# Side-chain swaps in a nanobody against a HEPN domain protein

The target is a HEPN domain-containing protein from Synechococcales.

Target sequence: MANPDAEAMLRIARRDLKAAEVLQDTSIAEANWGFQIQQAVEKALKAWLLSLGDDPPFIHNLTSLFGRLADAGESVEGFLPLEAFTAFAVQFRYDAEPESMELDRQLWHQQAVALVDHVAEVVRSTP

Starting nanobody, numbered sequentially along the chain: QVQLVETGGGLVQPGGSLRLSCTASGFTIRFFSMNWVRQAPGKGLEWLSGIGPLIGTTSYADSVKGRFTISRDNAKNTLYLQMNSLQPDDTAVYFCARFFILDDGRISTRGGYWGQGTQVTVSS

Folding the sequences together gives this model.
């Protein structure tokens, strides 16, 4: 039986991805795009923790969320580069002229989608 | 395959300097938090320094602050530790590692990758 709180959080994560897709245009600030990806990833990881019966913390640090999943025995290796998006929630949001990281927005969007799809499968498969 | 290989260890006199290198393969260090940890003979692991992803914010344990400097070269996928003013109690096996630091300050018990380590010996 799927956890309804996890399913709701995944719906929000997919809305964040839809917004991020619009922001892929490189004329839009990388910090705005990166923040939207960070939001989607954070919600997907929290939905994953909810599906395991964990009470996810009020944090934005993706490294800590991944660490909690790894400690619970979940296979997270393929998604770990997404932890770098923590920088967009913390470091870049207060910088009027942030250094461009020159990230490939299409590539990273695809990686974020892969995470959300994986979590959707985990949520569907968990009793 | 994730692999970390440390080099640059050796024998050095008190007050001397060494620079350790850690070459990563199977992942891009630019996108991860990377750390140096050491283990002295008969003792547990001691975290020394870390560098964050992307912008590369650095942090240091009080025991090495001011003497050790962490850095990386993203083009070479290599992490460094410059160690100055070495003393005999710095003698240890030094590891580079990719691991999780949790929100309560603990190091995750799973999901970390470690090199095999390089020996640093500080002796007259």
């Amino acid at each position: 039986m799927a956890n309804p709180d996890a399913e709701a959080m995944l719906r929000i994560a997919r809305r964040d991805l839809k917004a991020a897709e619009v922001l892929q245009d490189t004329s839009i600030a990388e910090a705005n795009w990166g923040f939207q990806i960070q939001q989607a990833v954070e919600k997907a990881l929290k939905a994953w923790l909810l599906s395991l019966g964990d009470d996810p913390p009020f944090i934005h640090n993706l490294t800590s969320l991944f660490g909690r999943l790894a400690d619970a025995g979940e296979s997270v290796e393929g998604f770990l580069p997404l932890e770098a998006f923590t920088a967009f929630a913390v470091q870049f949001r207060y910088d009027a002229e942030p250094e461009s990281m020159e990230l490939d927005r299409q590539l990273w969007h695809q990686q974020a989608v892969a995470l959300v799809d994986h979590v959707a499968e985990v949520v569907r498969s968990t009793p | 395959q994730v692999q970390l290989v440390e080099t640059g260890g050796g024998l050095v006199q008190p007050g001397g300097s060494l620079r350790l290198s850690c070459t990563a393969s199977g992942f891009t260090i630019r996108f991860f938090s990377m750390n140096w940890v050491r283990q002295a003979p008969g003792k547990g692991l001691e975290w020394l320094s870390g560098i964050g992803p992307l912008i590369g914010t650095t942090s240091y344990a009080d025991s090495v602050k001011g003497r050790f400097t962490i850095s990386r070269d993203n083009a070479k996928n290599t992490l460094y530790l410059q160690m100055n003013s070495l003393q005999p109690d710095d003698t240890a096996v030094y590891f580079c590692a990719r691991f999780f630091i949790l929100d309560d300050g603990r190091i995750s018990t799973r999901g970390g990758y470690w090199g095999q380590g390089t020996q640093v010996t500080v002796s007259s």

Every structure and effect described here is computed rather than measured.

## 1. I101L and G112A

The predicted effect of I101L with G112A on binding is strongly unfavorable compared with the starting design, our first baseline. Binder Ile101 only grazes target Ser64, and its CDR3 companion Gly112 makes no lasting contact. The variant cannot be placed reliably on the target, so contacts do not explain the loss or show which swap causes it.

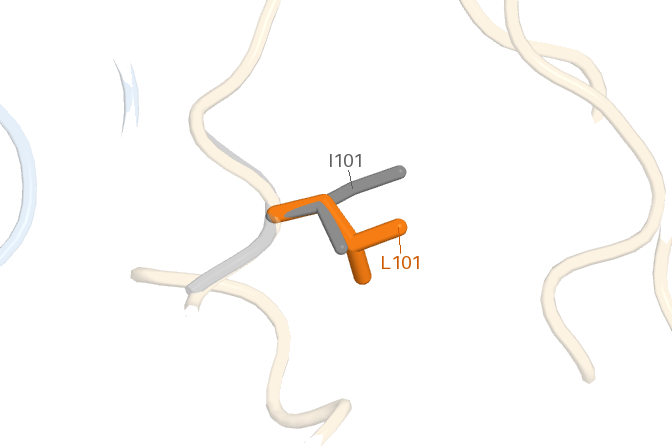
The I101L swap, with the old side chain gray and the new one orange; target residues, blue in close-ups, are too distant to appear here. Each close-up shows one of several predicted models, with close polar atoms joined by dashes; the text follows the consensus of the predictions, so the two can differ.

## 2. R30I

With R30I in place, predicted binding is weaker than for the baseline. In CDR1, Arg30 hydrogen-bonds to the backbone of target Met101, in a loop. Isoleucine is shorter, has no side-chain donor and finds no regular partner. The missing bond probably accounts for the loss, and Arg30 stays.

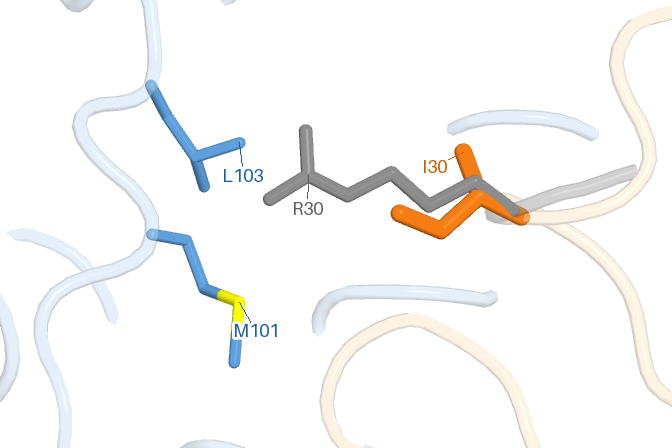
R30I beside target Met101 and Leu103.

## 3. S33H

S33H is predicted to hurt binding badly. Ser33, in CDR1, lightly brushes target Glu83, whereas the histidine variant has no dependable binding position. An imidazole ring may need more room than this spot offers, and the baseline keeps its serine.

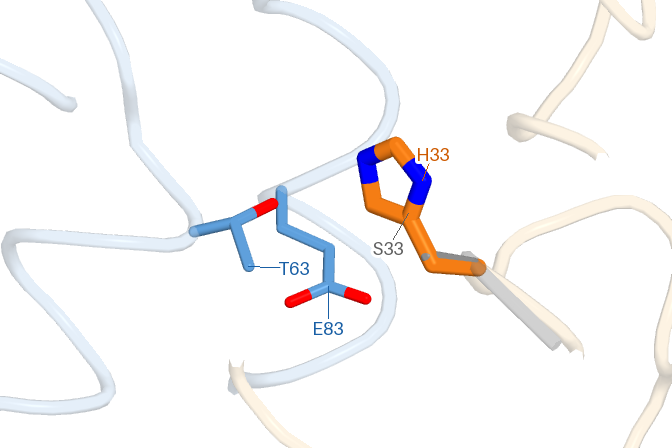
S33H with target Thr63 and Glu83.

## 4. D103Q

With D103Q, the binder is expected to underperform the baseline. Asp103 in CDR3 rests against target Ile59, hydrogen-bonds through its backbone to target Ser64 and forms a salt bridge with target Arg68. The variant's placement is uncertain, but neutral glutamine cannot form that salt bridge, which suggests that the charge matters. Asp103 remains.

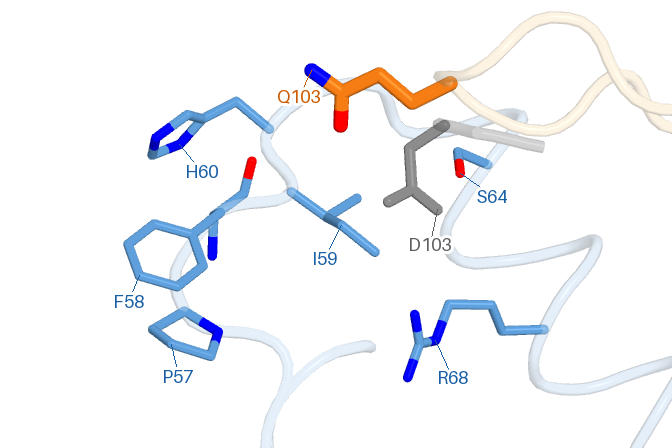
D103Q among target residues including Ile59, Ser64 and Arg68.

## 5. F100S and Y113N

For F100S with Y113N, the computed verdict is unfavorable. Binder Phe100 lies across target Thr63, Phe66, Gly67 and Leu80, while binder Tyr113 only skims target Glu77. No trustworthy complex emerges for the variant. Replacing a large hydrophobic ring with serine seems the likelier cause, although the pair does not isolate it. Neither swap is kept.

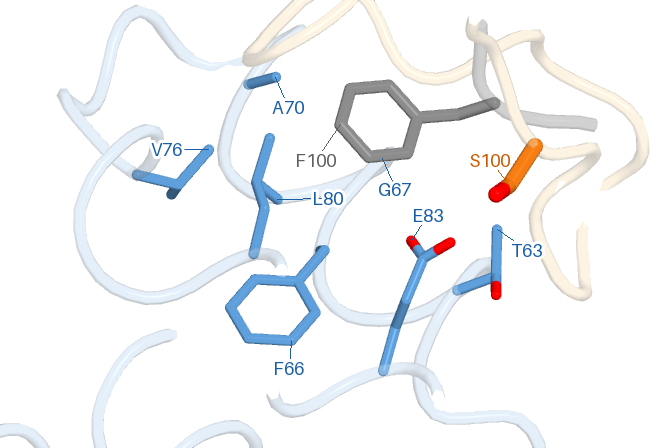
F100S, overlaid on the earlier design's pose, near target Thr63, Phe66, Gly67 and Leu80.

## 6. F100Y and L102H

With F100Y and L102H, modelled binding is far weaker than for the baseline. Binder Phe100 and Leu102 both contact target Gly67, whose lack of a side chain lets nonpolar groups approach the helix closely. Both swaps add polar atoms that may be costly to bury there. The variant's own contacts are unresolved, and both swaps are dropped.

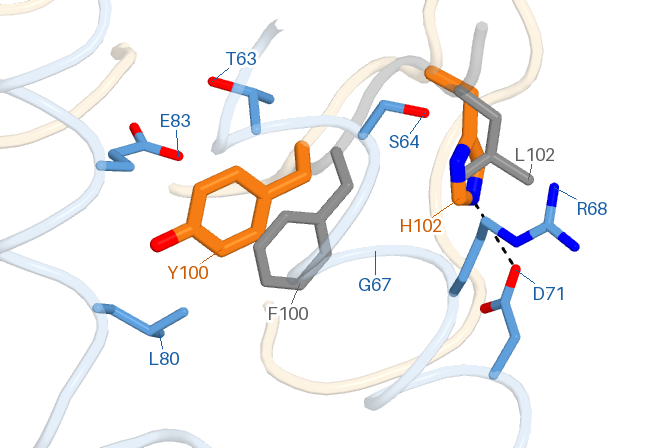
F100Y and L102H with target residues including Thr63, Gly67 and Leu80.

## 7. L102Y

L102Y hurts predicted binding. Binder Leu102 contacts only target Gly67. Tyrosine also reaches target Ser64 and Arg68, and hydrogen-bonds to the target's Asp71 and Gly67 backbone. However, binder Asp103 loses its backbone bond to Ser64, and binder Thr109 loses both bonds to Asp71. The larger ring seems to gain contacts at its neighbors' expense, and leucine stays.

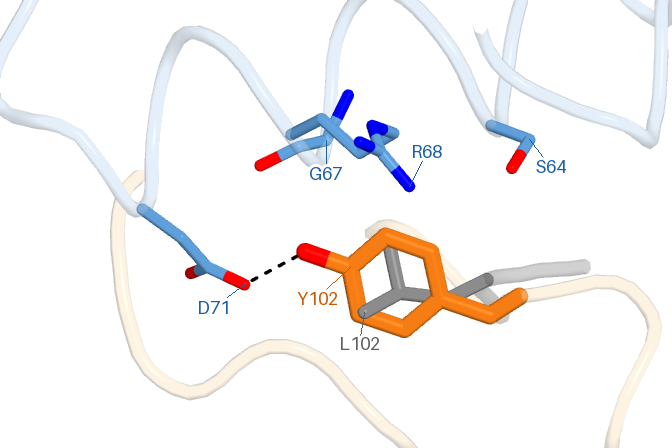
L102Y against target Ser64, Gly67, Arg68 and Asp71.

## 8. R30K and R110M

Carrying R30K and R110M, the binder is predicted to fall far short of the baseline. Binder Arg30 bonds to the target's Met101 backbone, while binder Arg110 leans on target Ala70 and Asp71, with a backbone bond to the latter. Lysine keeps the charge but changes the bonding geometry, and methionine is uncharged. Either could matter, as the variant has no clear docking position. Both arginines remain.

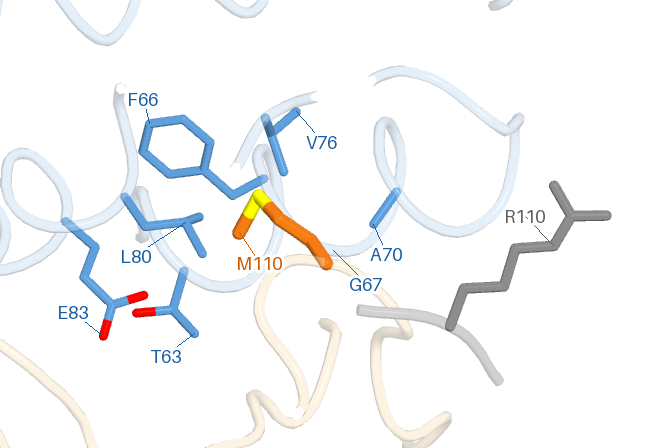
R110M, overlaid on the earlier design's pose, with target residues including Phe66, Gly67 and Ala70.

## 9. F31Y and F99L

The prediction for F31Y with F99L is favorable. Binder Tyr31 keeps phenylalanine's contacts with target Ala84 and Trp108 but gives up target Leu103. Binder Leu99 just reaches target Thr63, where Phe99 has no consistent contact.

In CDR2, Leu54 gains target Ala87 and Ile55 gains target Met101, while Thr57 loses its hydrogen bond to target Gln91. Better nonpolar packing may outweigh that bond, though neither swap can be credited alone. Both enter the baseline.

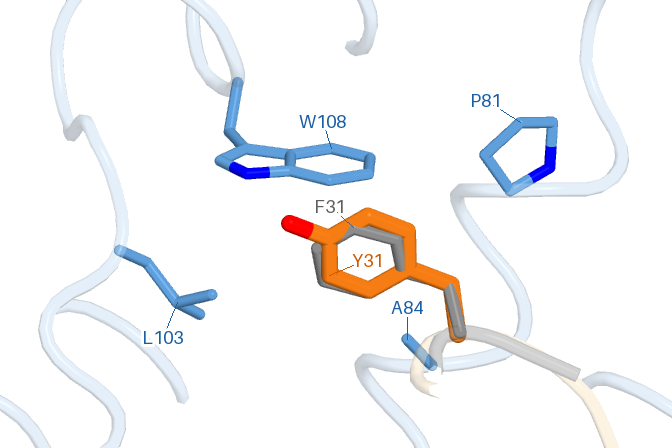
F31Y beside target Pro81, Ala84, Leu103 and Trp108.

## 10. F100G and T109I

With F100G and T109I, computed binding is much weaker than for the baseline. Glycine removes the binder ring that covers target Thr63, Phe66, Gly67, Ala70 and Leu80. Isoleucine removes the hydroxyl behind one of binder Thr109's two hydrogen bonds to target Asp71. Either loss could explain why the variant finds no convincing fit, and the baseline stands.

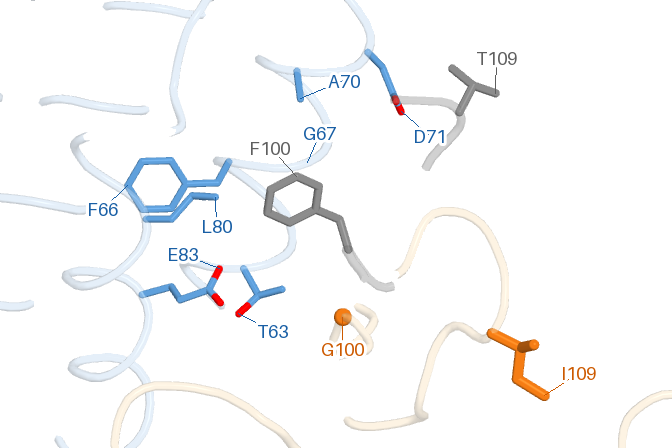
F100G and T109I with target residues including Phe66, Ala70, Asp71 and Leu80.

## 11. I101H

I101H neither helps nor hurts predicted binding appreciably. Binder Ile101 makes only glancing contact with target Thr63 and Ser64. Histidine gains a bond from its backbone to Ser64, but binder Thr109 and Arg110 lose their backbone bonds to target Asp71. These changes plausibly cancel, and Ile101 is retained.

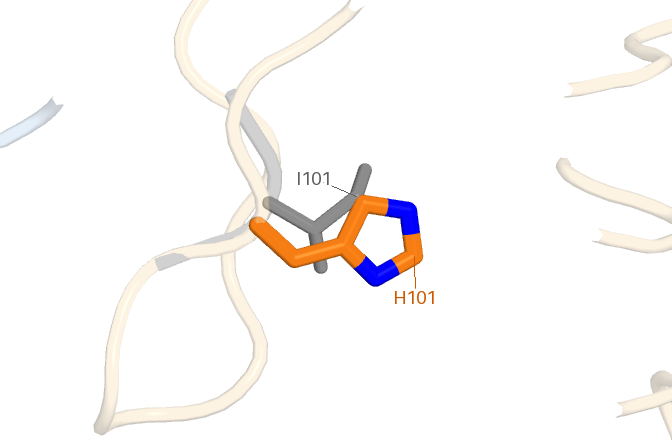
I101H, with no target residue near enough to draw.

## 12. S108V

With S108V, the binder is expected to outbind the baseline. Binder Ser108 hydrogen-bonds to target Asp71, whereas valine simply nestles against it. Binder Ser33 gains a hydrogen bond to target Thr63, and binder Leu102 extends its contact to target Ser64 and Arg68.

In exchange, binder Thr109 and Arg110 lose their backbone bonds to Asp71, and Arg110 leaves target Ala70. CDR3 may be settling into a better fit along the helix despite the lost bonds. Val108 is carried forward.

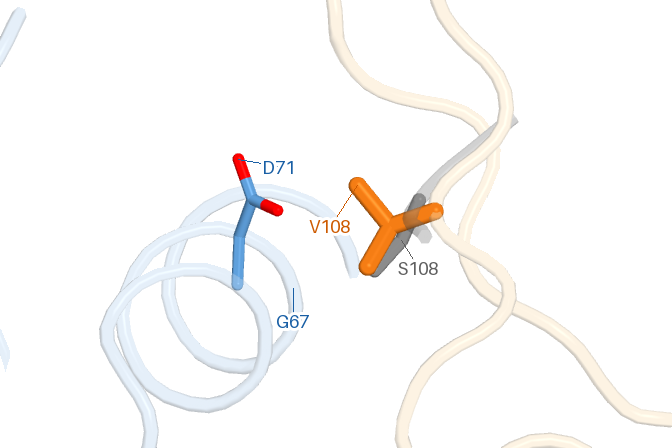
S108V next to target Gly67 and Asp71.

## 13. R30G and V108S

R30G with V108S is predicted to be highly unfavorable. Binder Gly30 loses the bond to target Met101. Binder Ser108 regains its bond to target Asp71 and binder Arg110 returns to the helix, but the recent gains at binder Ser33 and Leu102 disappear. Trials 2 and 12 suggest that both swaps contribute, and neither is adopted.

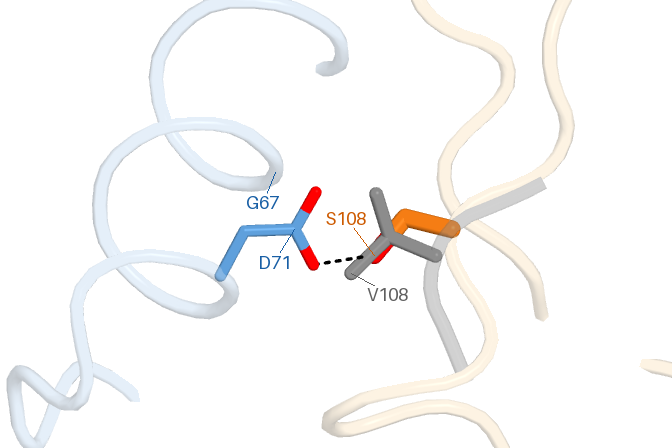
V108S next to target Gly67 and Asp71.

## 14. I101L

With I101L alone, predicted binding is stronger than for the baseline. Binder Ile101 now has no persistent contact, and leucine merely grazes target Ser64, so contacts do not explain the gain. The result casts suspicion on G112A in trial 1, although the surrounding sequence has also changed since then. Leu101 joins the baseline.

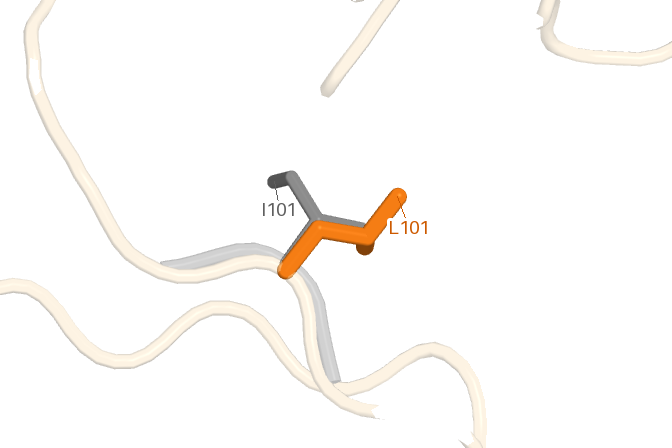
I101L, with no target residue within drawing range.

## 15. L99I and L102Y

Together, L99I and L102Y greatly hurt modelled binding. Binder residue 99 only brushes target Thr63 in either form. Binder Tyr102 trades leucine's contacts with target Ser64, Gly67 and Arg68 for a hydrogen bond to target Asp71.

Binder Asp103 loses its backbone bond to Ser64 and its salt bridge with Arg68, while a like-charge approach between binder Arg106 and target Arg68 is relieved. As in trial 7, tyrosine seems to unsettle Asp103, though L99I may add to the loss. The baseline is unchanged.

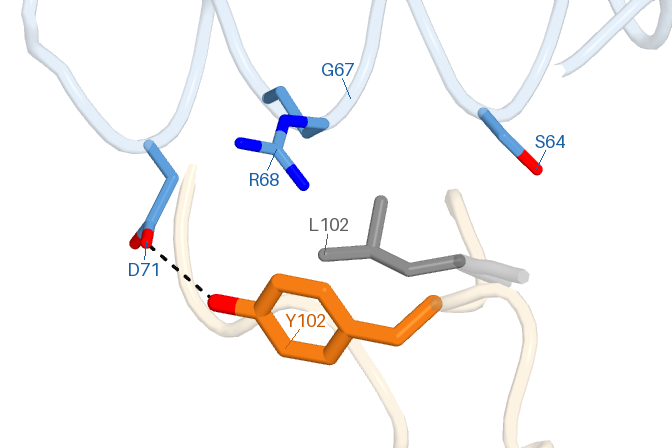
L102Y with target Ser64, Gly67, Arg68 and Asp71.

## The final design and what this target wants

The best design comes from trial 14. It carries F31Y, F99L, I101L and S108V, and is predicted to bind far better than the start, with a confidently modelled interface.

Final sequence: QVQLVETGGGLVQPGGSLRLSCTASGFTIRYFSMNWVRQAPGKGLEWLSGIGPLIGTTSYADSVKGRFTISRDNAKNTLYLQMNSLQPDDTAVYFCARLFLLDDGRIVTRGGYWGQGTQVTVSS

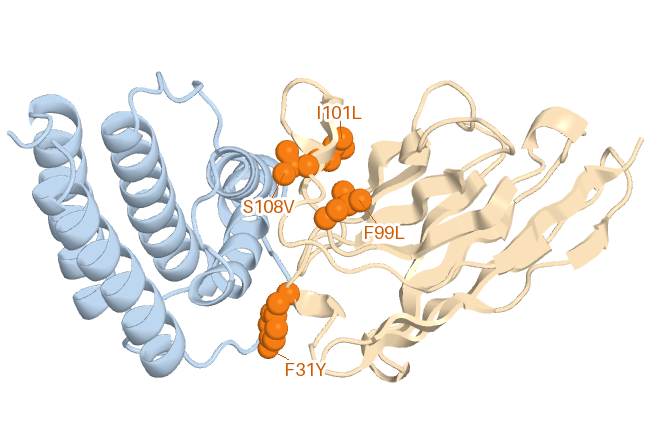
The final complex, with the target pale blue, the binder pale orange and the side chains that differ from the start as orange spheres.

The predictions favor nonpolar side chains over the target's helices. Binder Phe100 and Leu102 cover the surface around target Gly67, and valine is preferred to serine at binder position 108, beside target Asp71. Binder Tyr31, Pro53 and Leu54 gather around target Ala84, while binder Phe32 covers target Leu80 and Pro81. Leucine is favored at binder position 101 despite little direct contact.

Polar anchors complete the modelled interface: binder Arg30 bonds to the target's Met101 backbone, and the small binder Ser33 to target Thr63 and Glu83. Binder Asp103 and Asp104 pair with target Arg68, and binder Arg98 and Arg106 with target Glu77 and Asp71, respectively.

On the binder, the predictions argue against losing Arg30, neutralizing Asp103, or placing histidine at 33 or tyrosine at 102. Every replacement of Phe100 also fares worse, although each comes with a second swap. They favor keeping the existing network over adding a hydrogen bond that disturbs it.